# Side-chain swaps in a nanobody directed at MutT4

Target, mutator protein MutT4: MNQVVRVGVAVIVMHDNKILLGERIGAHGANTWATPGGHLEFGETVEQCAVREVAEETGLTVTNIRKLDFTNDIFSAENKHYITLYVRAKYEGGEPVNKEPNKCLQWRWCDINNLPSPLFTSLKNYLTQGVLPTQD

Starting nanobody (VHH): QLQLVESGGGLVQAGGSMRLSCAASRNIDFYNMGWHRQAPGKQRELVAKIILSSTDYADSVKGRFTISRDNTKNTVYLQMNSLKVEDTAVYYCAAYSMLLLEDYWGQGTQVTVSS

Co-folded model of the target and the binder:
Amino acid sequence: MNQVVRVGVAVIVMHDNKILLGERIGAHGANTWATPGGHLEFGETVEQCAVREVAEETGLTVTNIRKLDFTNDIFSAENKHYITLYVRAKYEGGEPVNKEPNKCLQWRWCDINNLPSPLFTSLKNYLTQGVLPTQD
Amino acid sequence: QLQLVESGGGLVQAGGSMRLSCAASRNIDFYNMGWHRQAPGKQRELVAKIILSSTDYADSVKGRFTISRDNTKNTVYLQMNSLKVEDTAVYYCAAYSMLLLEDYWGQGTQVTVSS
């Protein structure tokens, strides 16, 4: 079994004060809520990965990919290690369709002031690594 | 829209203690929360921050100030002990959303430490 560090892209899709989250199923991160996203493939740009993964998982079209921050996610119990690149994408309308029902139970527009629990570890890390406003 | 309201400020003698409260209008579990202060003639400075259970403090207040949160009340606290005249300032509660990429500020509460 090879120990490799993988690169993932996680896509924050916002509509009003709501974020698009999926309830994960399967081996990795089961029973947690995460953004759409997946592995960055060889030769693919981060923007291409973001658009592709959102379309593959939800059928939505997104544009204007903005790079935000990354997380260093070490899943010791699962022997997995990801660098996860967080990006924001512009929502272009439509309703999400659950296109990968073997990996996701549902997609939901979640109020950012009442997020579902528990969150996938990487999303929790992203939310908690930010900085408060300081002197300029 | 998240609203923050500070309370607990006032006049206190040097060496005394005071607790500030910051009531949030919404759930704050995943906001980066903190306290800043602005003394007369000075720039606003970070005093303490908290996200989940992780805390950090300005060097000038370490060992004297403690930030904490009660998520069931959507409230953040700043316990200030061994107060000094230099702690006199307007204290502001602040929040940052990593999702909206926006900061939120309360109106501030005056803390005056007399010698």

The site on MutT4 combined a hydrophobic patch (I12, I19, I112, L115 and L119), a helix bearing K124, Y126, L127 and T128, and the C-terminal tail from G130 onward. The nanobody's CDR1 stretched from target N113 to the start of the tail, CDR2 lay against the helix, and CDR3 reached patch, helix and tail.

All structures and binding effects described here came from calculation rather than experiment. Each design was compared with the template, the best sequence up to that point. Residues are numbered sequentially along each chain, not by an antibody scheme.

## L99Q

In CDR3, L99 nestled among target I12, I19, I112 and L127, and its backbone hydrogen-bonded to R88. Swapping it for glutamine was predicted to destabilize the complex greatly. No reliable binding pose emerged, and the starting sequence remained the template. A polar amide was probably ill suited to such hydrophobic surroundings.

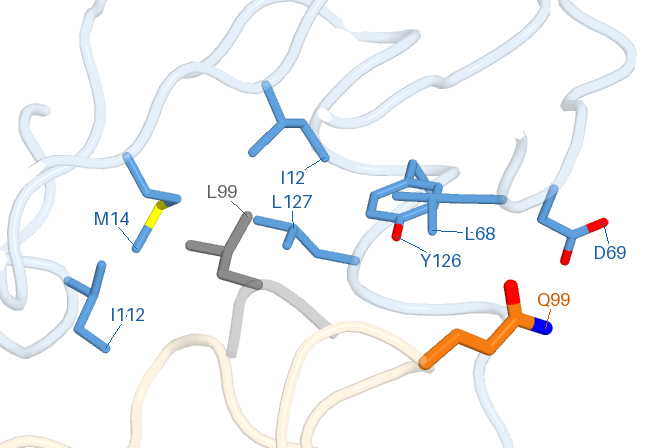
L99Q laid onto the template's pose, with the old side chain in gray, the new one in orange, and target residues including I12, I112 and L127 in blue. Each close-up shows one of several predicted models, with close polar atoms joined by dashes; the text counts only contacts that most of the models share.

## N32Y

N32 of CDR1 hydrogen-bonded to the backbone of target L127 and rested against G130. With tyrosine in its place, predicted affinity was essentially unchanged, and the swap was not kept. Y32 bonded to the backbone of target T128 and G130, and CDR1 engaged N113 more closely, but binder D103 left P133. These gains and losses may have cancelled.

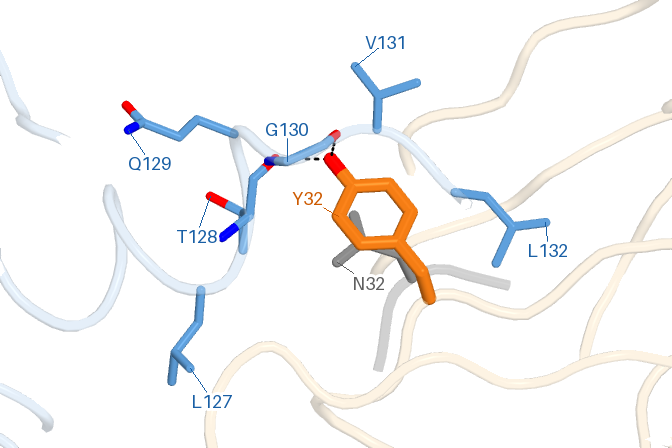
N32Y beside target L127, T128 and G130.

## A94W+M98F

Both swaps enlarged CDR3 residues: A94 grazed target L132, while M98 lay across Y126, L127 and G130 and made a backbone hydrogen bond to Y126. The pair was computed to be highly unfavorable and was dropped. The nanobody could not be placed with confidence. Crowding was a plausible cause, although neither ring could be blamed individually.

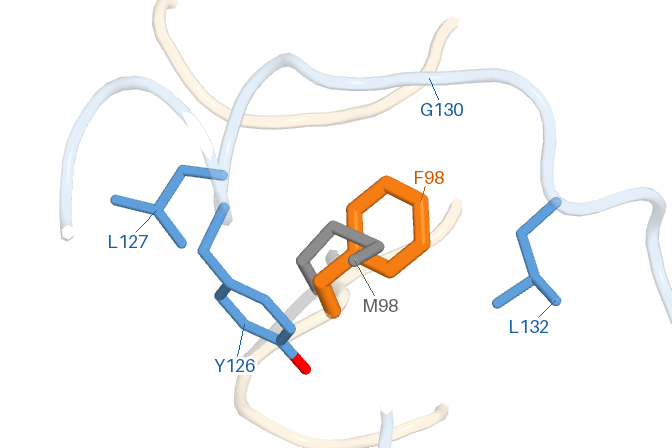
M98F with target Y126, L127, G130 and L132.

## N32I

Isoleucine removed the amide through which binder N32, next to target G130, had bonded to the L127 backbone. Predicted affinity increased, and this design became the template. I32 contacted both G130 and L132. Elsewhere, binder K49 bonded to the G130 backbone, A94 met L132 and W105 met T134, although R26 left N113. A hydrophobic partner for L132 seemed to settle the target's tail against the nanobody, outweighing the lost hydrogen bond.

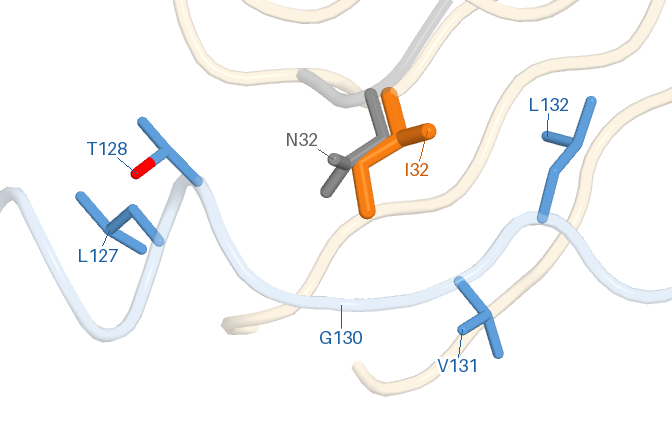
N32I near target G130, V131 and L132.

## M98I

Binder M98, which spanned target Y126, L127 and G130, was swapped for isoleucine. The design was predicted to bind far more weakly and was set aside. I98 still touched Y126 and L127 but lost G130 and the backbone hydrogen bond to Y126. New contacts from binder R26 to N113 and R44 to Q135 did not compensate. Isoleucine branches at the β-carbon, close to the main chain, which may have prevented the approach needed for that bond.

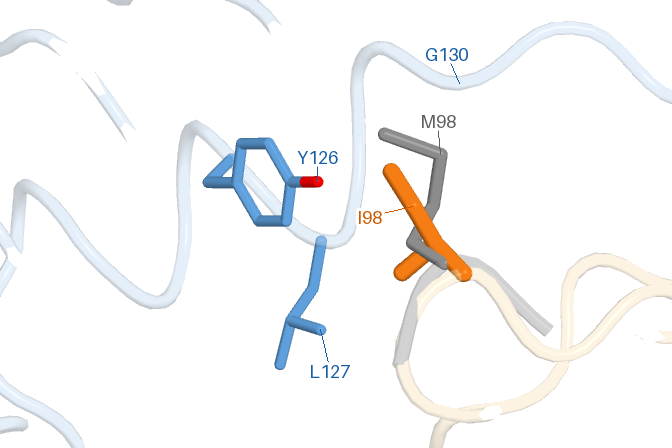
M98I against target Y126, L127 and G130.

## L52Y+M98V

This design placed tyrosine at CDR2 L52, which leaned on target K124 and T128, and valine at M98, beside Y126, L127 and G130. The combination was computed to be unfavorable, so the template stood. Y52 added a hydrogen bond to K124, and binder L100 gained one to R88. However, V98 lost the same interactions as I98, and binder H36, K49 and A94 lost contacts with the tail. Branching at position 98 was again a likely burden, but the two swaps were not separated.

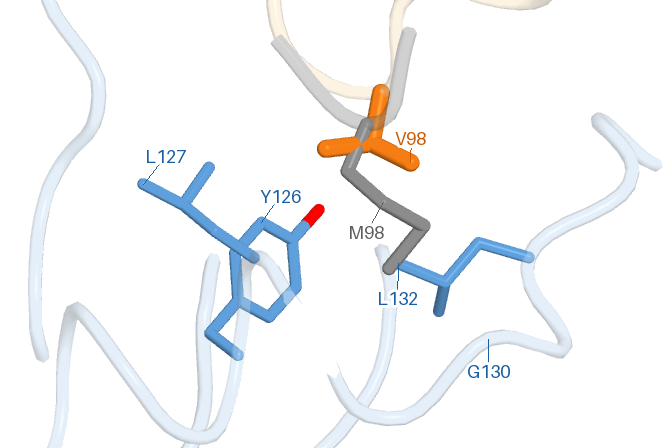
M98V with target Y126, L127, G130 and L132.

## I32Q

Glutamine replaced binder I32, the neighbor of target G130 and L132. Predicted affinity decreased, and isoleucine was retained. Q32 restored the hydrogen bond to the L127 backbone, but the tail contacts of binder K49, A94 and W105 disappeared. This reversal supported the inference that holding the tail mattered more than that bond.

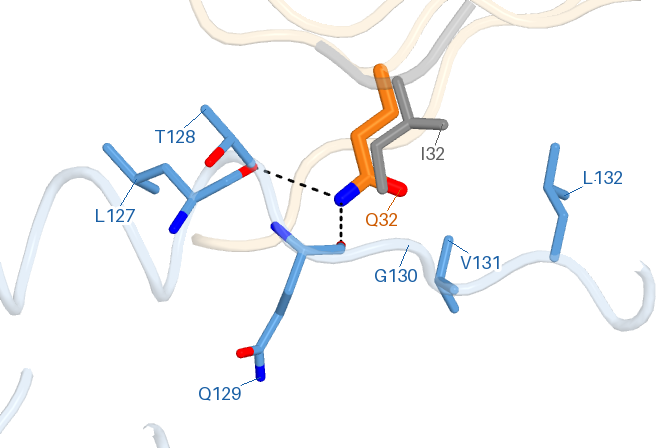
I32Q beside target L127, G130 and L132.

## M98K+L99R

Positive charges were introduced at binder M98, on the target helix, and L99, in the patch around target I12, I19 and I112. Together they were predicted to destabilize the complex severely and were not kept. No dependable pose was obtained. Burying arginine among hydrophobic residues would probably be costly, though this design could not distinguish its effect from that of the lysine.

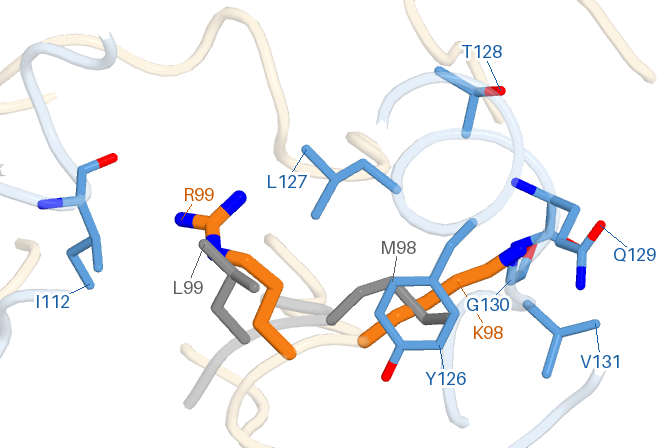
M98K+L99R laid onto the template's pose, near target I112, Y126 and L127.

## L99Y

Tyrosine brought an aromatic ring to binder L99, whose side chain sat among target I12, I19, I112 and L127. Predicted affinity fell sharply, and leucine stayed. As with glutamine, the pose was uncertain. The patch apparently selected for size and shape as well as hydrophobicity, leaving little room for a rigid, hydroxyl-tipped ring.

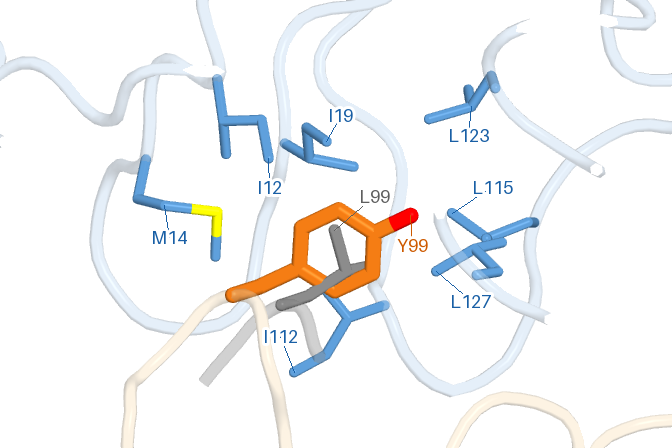
L99Y among target I12, M14, I19, I112 and L127.

## Y31F+G34V

In CDR1, Y31 hydrogen-bonded to target N113, and G34 only brushed L132. Swapping them for phenylalanine and valine was computed to be strongly unfavorable, and neither was carried forward. Lacking the hydroxyl, F31 scarcely reached N113. V34 and binder Y96 contacted L132, but I32 and A94 lost it, and W105 left T134. The missing hydrogen bond, a displaced tail or both could have been responsible.

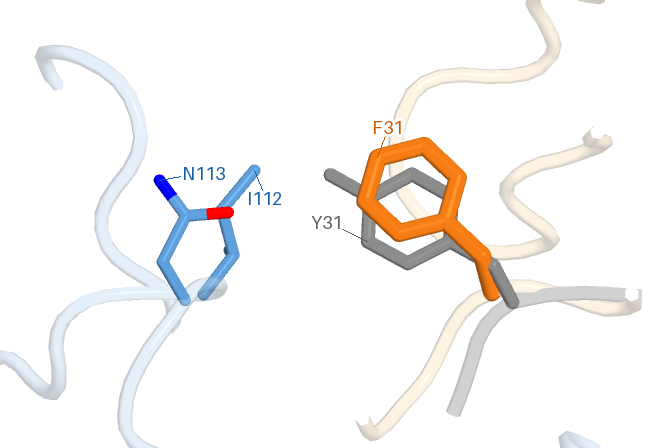
Y31F next to target I112 and N113.

## F30Y

F30 of CDR1, which rested on target L115 and L119, gained a hydroxyl group. This design was predicted to bind more tightly and became the template. Y30 kept those neighbors and also reached L127, while the backbone of binder L100 bonded to target R88. The hydroxyl had no evident bonding partner on the target, so the benefit may have come from better seating of the ring.

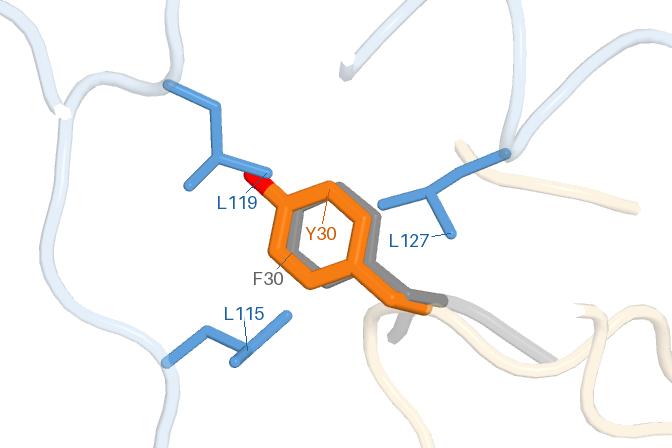
F30Y against target L115, L119 and L127.

## K49S+D103I

Two charged binder residues were replaced: K49 of CDR2, which bonded to the backbone of target G130, and D103 of CDR3, which lay just within reach of P133 and Q135. The swaps were predicted to stabilize the complex, and both entered the template. S49 gave up the hydrogen bond but touched L132, while I103 lay against P133 and D136. Uncharged side chains probably fitted the tail better, although the share of each swap was unresolved.

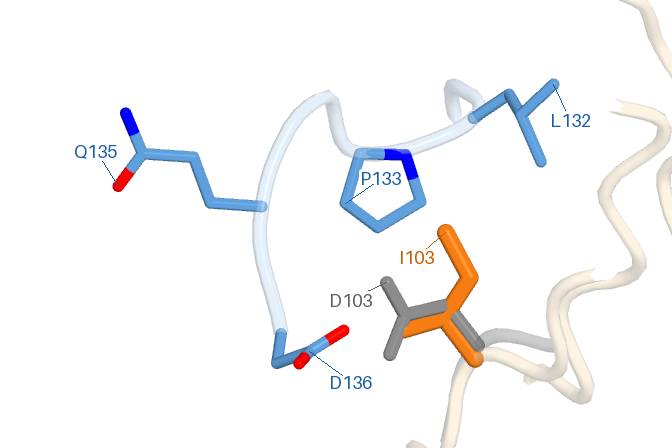
D103I alongside target L132, P133, Q135 and D136.

## Y31I+G34F

Isoleucine replaced binder Y31, the hydrogen-bonding partner of target N113, and phenylalanine replaced G34, at the edge of L132. Predicted affinity decreased steeply, leaving the template as it was. I31 made no lasting contact, and binder N27 also lost its bond to N113. F34, Y96 and I103 met target L132, whereas I32 lost both V131 and L132. As in Y31F+G34V, a looser hold on N113 coincided with rearranged tail contacts, and either might have caused the decline.

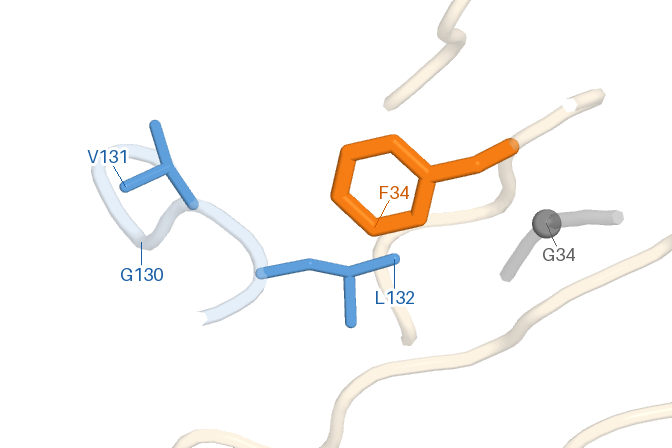
G34F near target G130, V131 and L132.

## L101Q

L101 of CDR3 made only glancing contact with target R66, L68, R88 and Y126. Glutamine there was computed to be roughly neutral and was not adopted. Q101 hydrogen-bonded to R66 and R88 and touched L68, while binder L99 lost contact with M14. The new bonds may merely have repaid the cost of taking polar groups out of water.

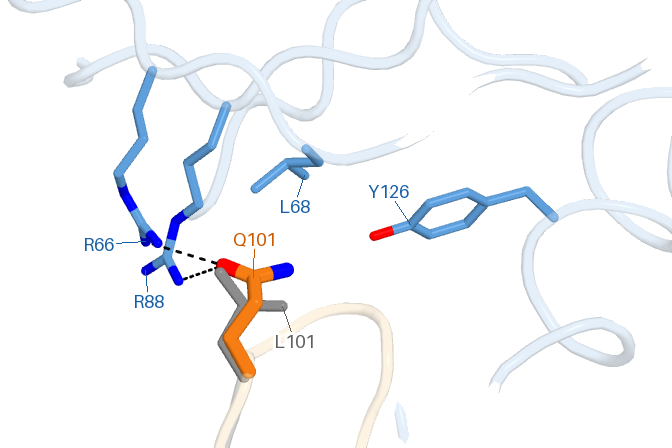
L101Q with target R66, L68, R88 and Y126.

## M98R

Arginine took the place of binder M98 over target Y126, L127 and G130. The design was predicted to bind about as tightly as the template, which kept its methionine. R98 preserved these contacts and the backbone hydrogen bond to Y126, and its additions included a salt bridge with target D69. Its long, flexible stem presumably stood in for methionine, suggesting that shape mattered more here than charge. By inference, L99R became the likelier source of the loss in M98K+L99R.

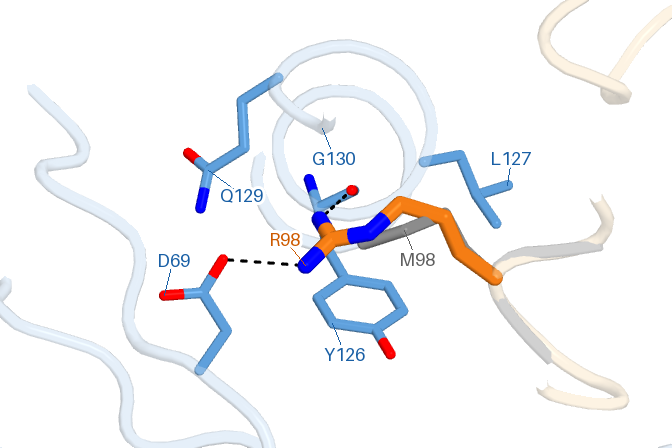
M98R with target D69, Y126, L127 and G130.

## N27H

N27 of CDR1 lay against target N113 and bonded to it through the binder backbone. Histidine left predicted affinity about the same and was not retained. H27 hardly touched N113, so the contacts did not explain why the swap was tolerated.

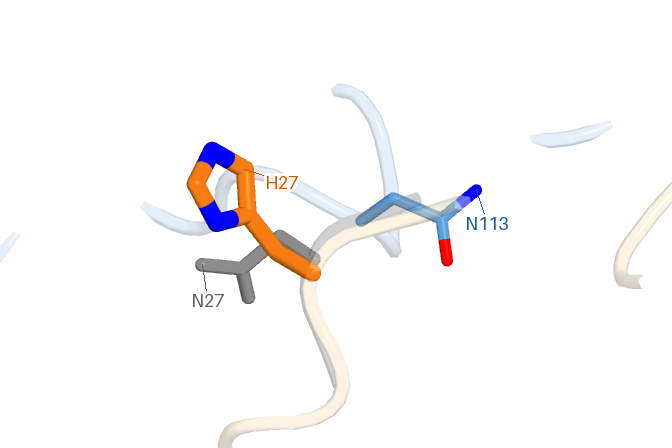
N27H beside target N113.

## The final design

The best design overall carried F30Y+N32I+K49S+D103I. It was predicted to bind far more tightly than the starting nanobody, and its interface was modelled with confidence.

Final sequence: QLQLVESGGGLVQAGGSMRLSCAASRNIDYYIMGWHRQAPGKQRELVASIILSSTDYADSVKGRFTISRDNTKNTVYLQMNSLKVEDTAVYYCAAYSMLLLEIYWGQGTQVTVSS

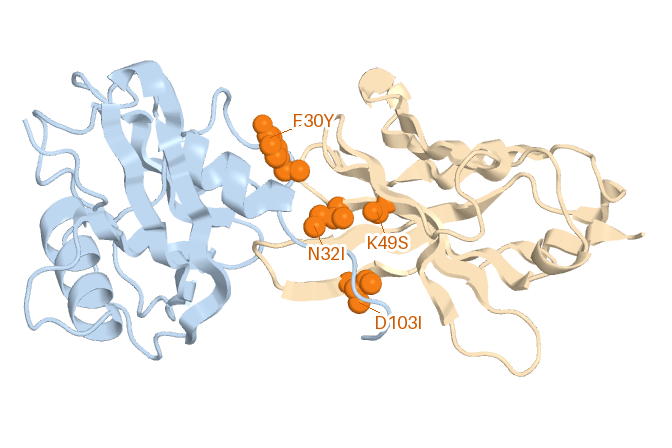
The final complex, with MutT4 in pale blue, the nanobody in pale orange, and side chains that differ from the start as orange spheres.

## What the predictions favored against MutT4

The modelled interface relied on binder positions 98 and 99. Leucine suited the hydrophobic patch at 99, where polar or aromatic replacements were strongly disfavored. Position 98 favored a long, flexible side chain, methionine or arginine, that preserved the backbone bond to target Y126; β-branched residues were best avoided.

Around this core, the predictions favored tyrosine at 30 and close packing along the target's tail, with isoleucine at 32 and the pairing of serine at 49 with isoleucine at 103. They also favored keeping binder Y31 bonded to target N113 and leaving G34 small, although these two were only changed together. Extra hydrogen bonds or a salt bridge, as offered by Y32, Q101 and R98, brought no predicted gain. Fit against the patch, helix and tail appeared to matter more than added polar contacts.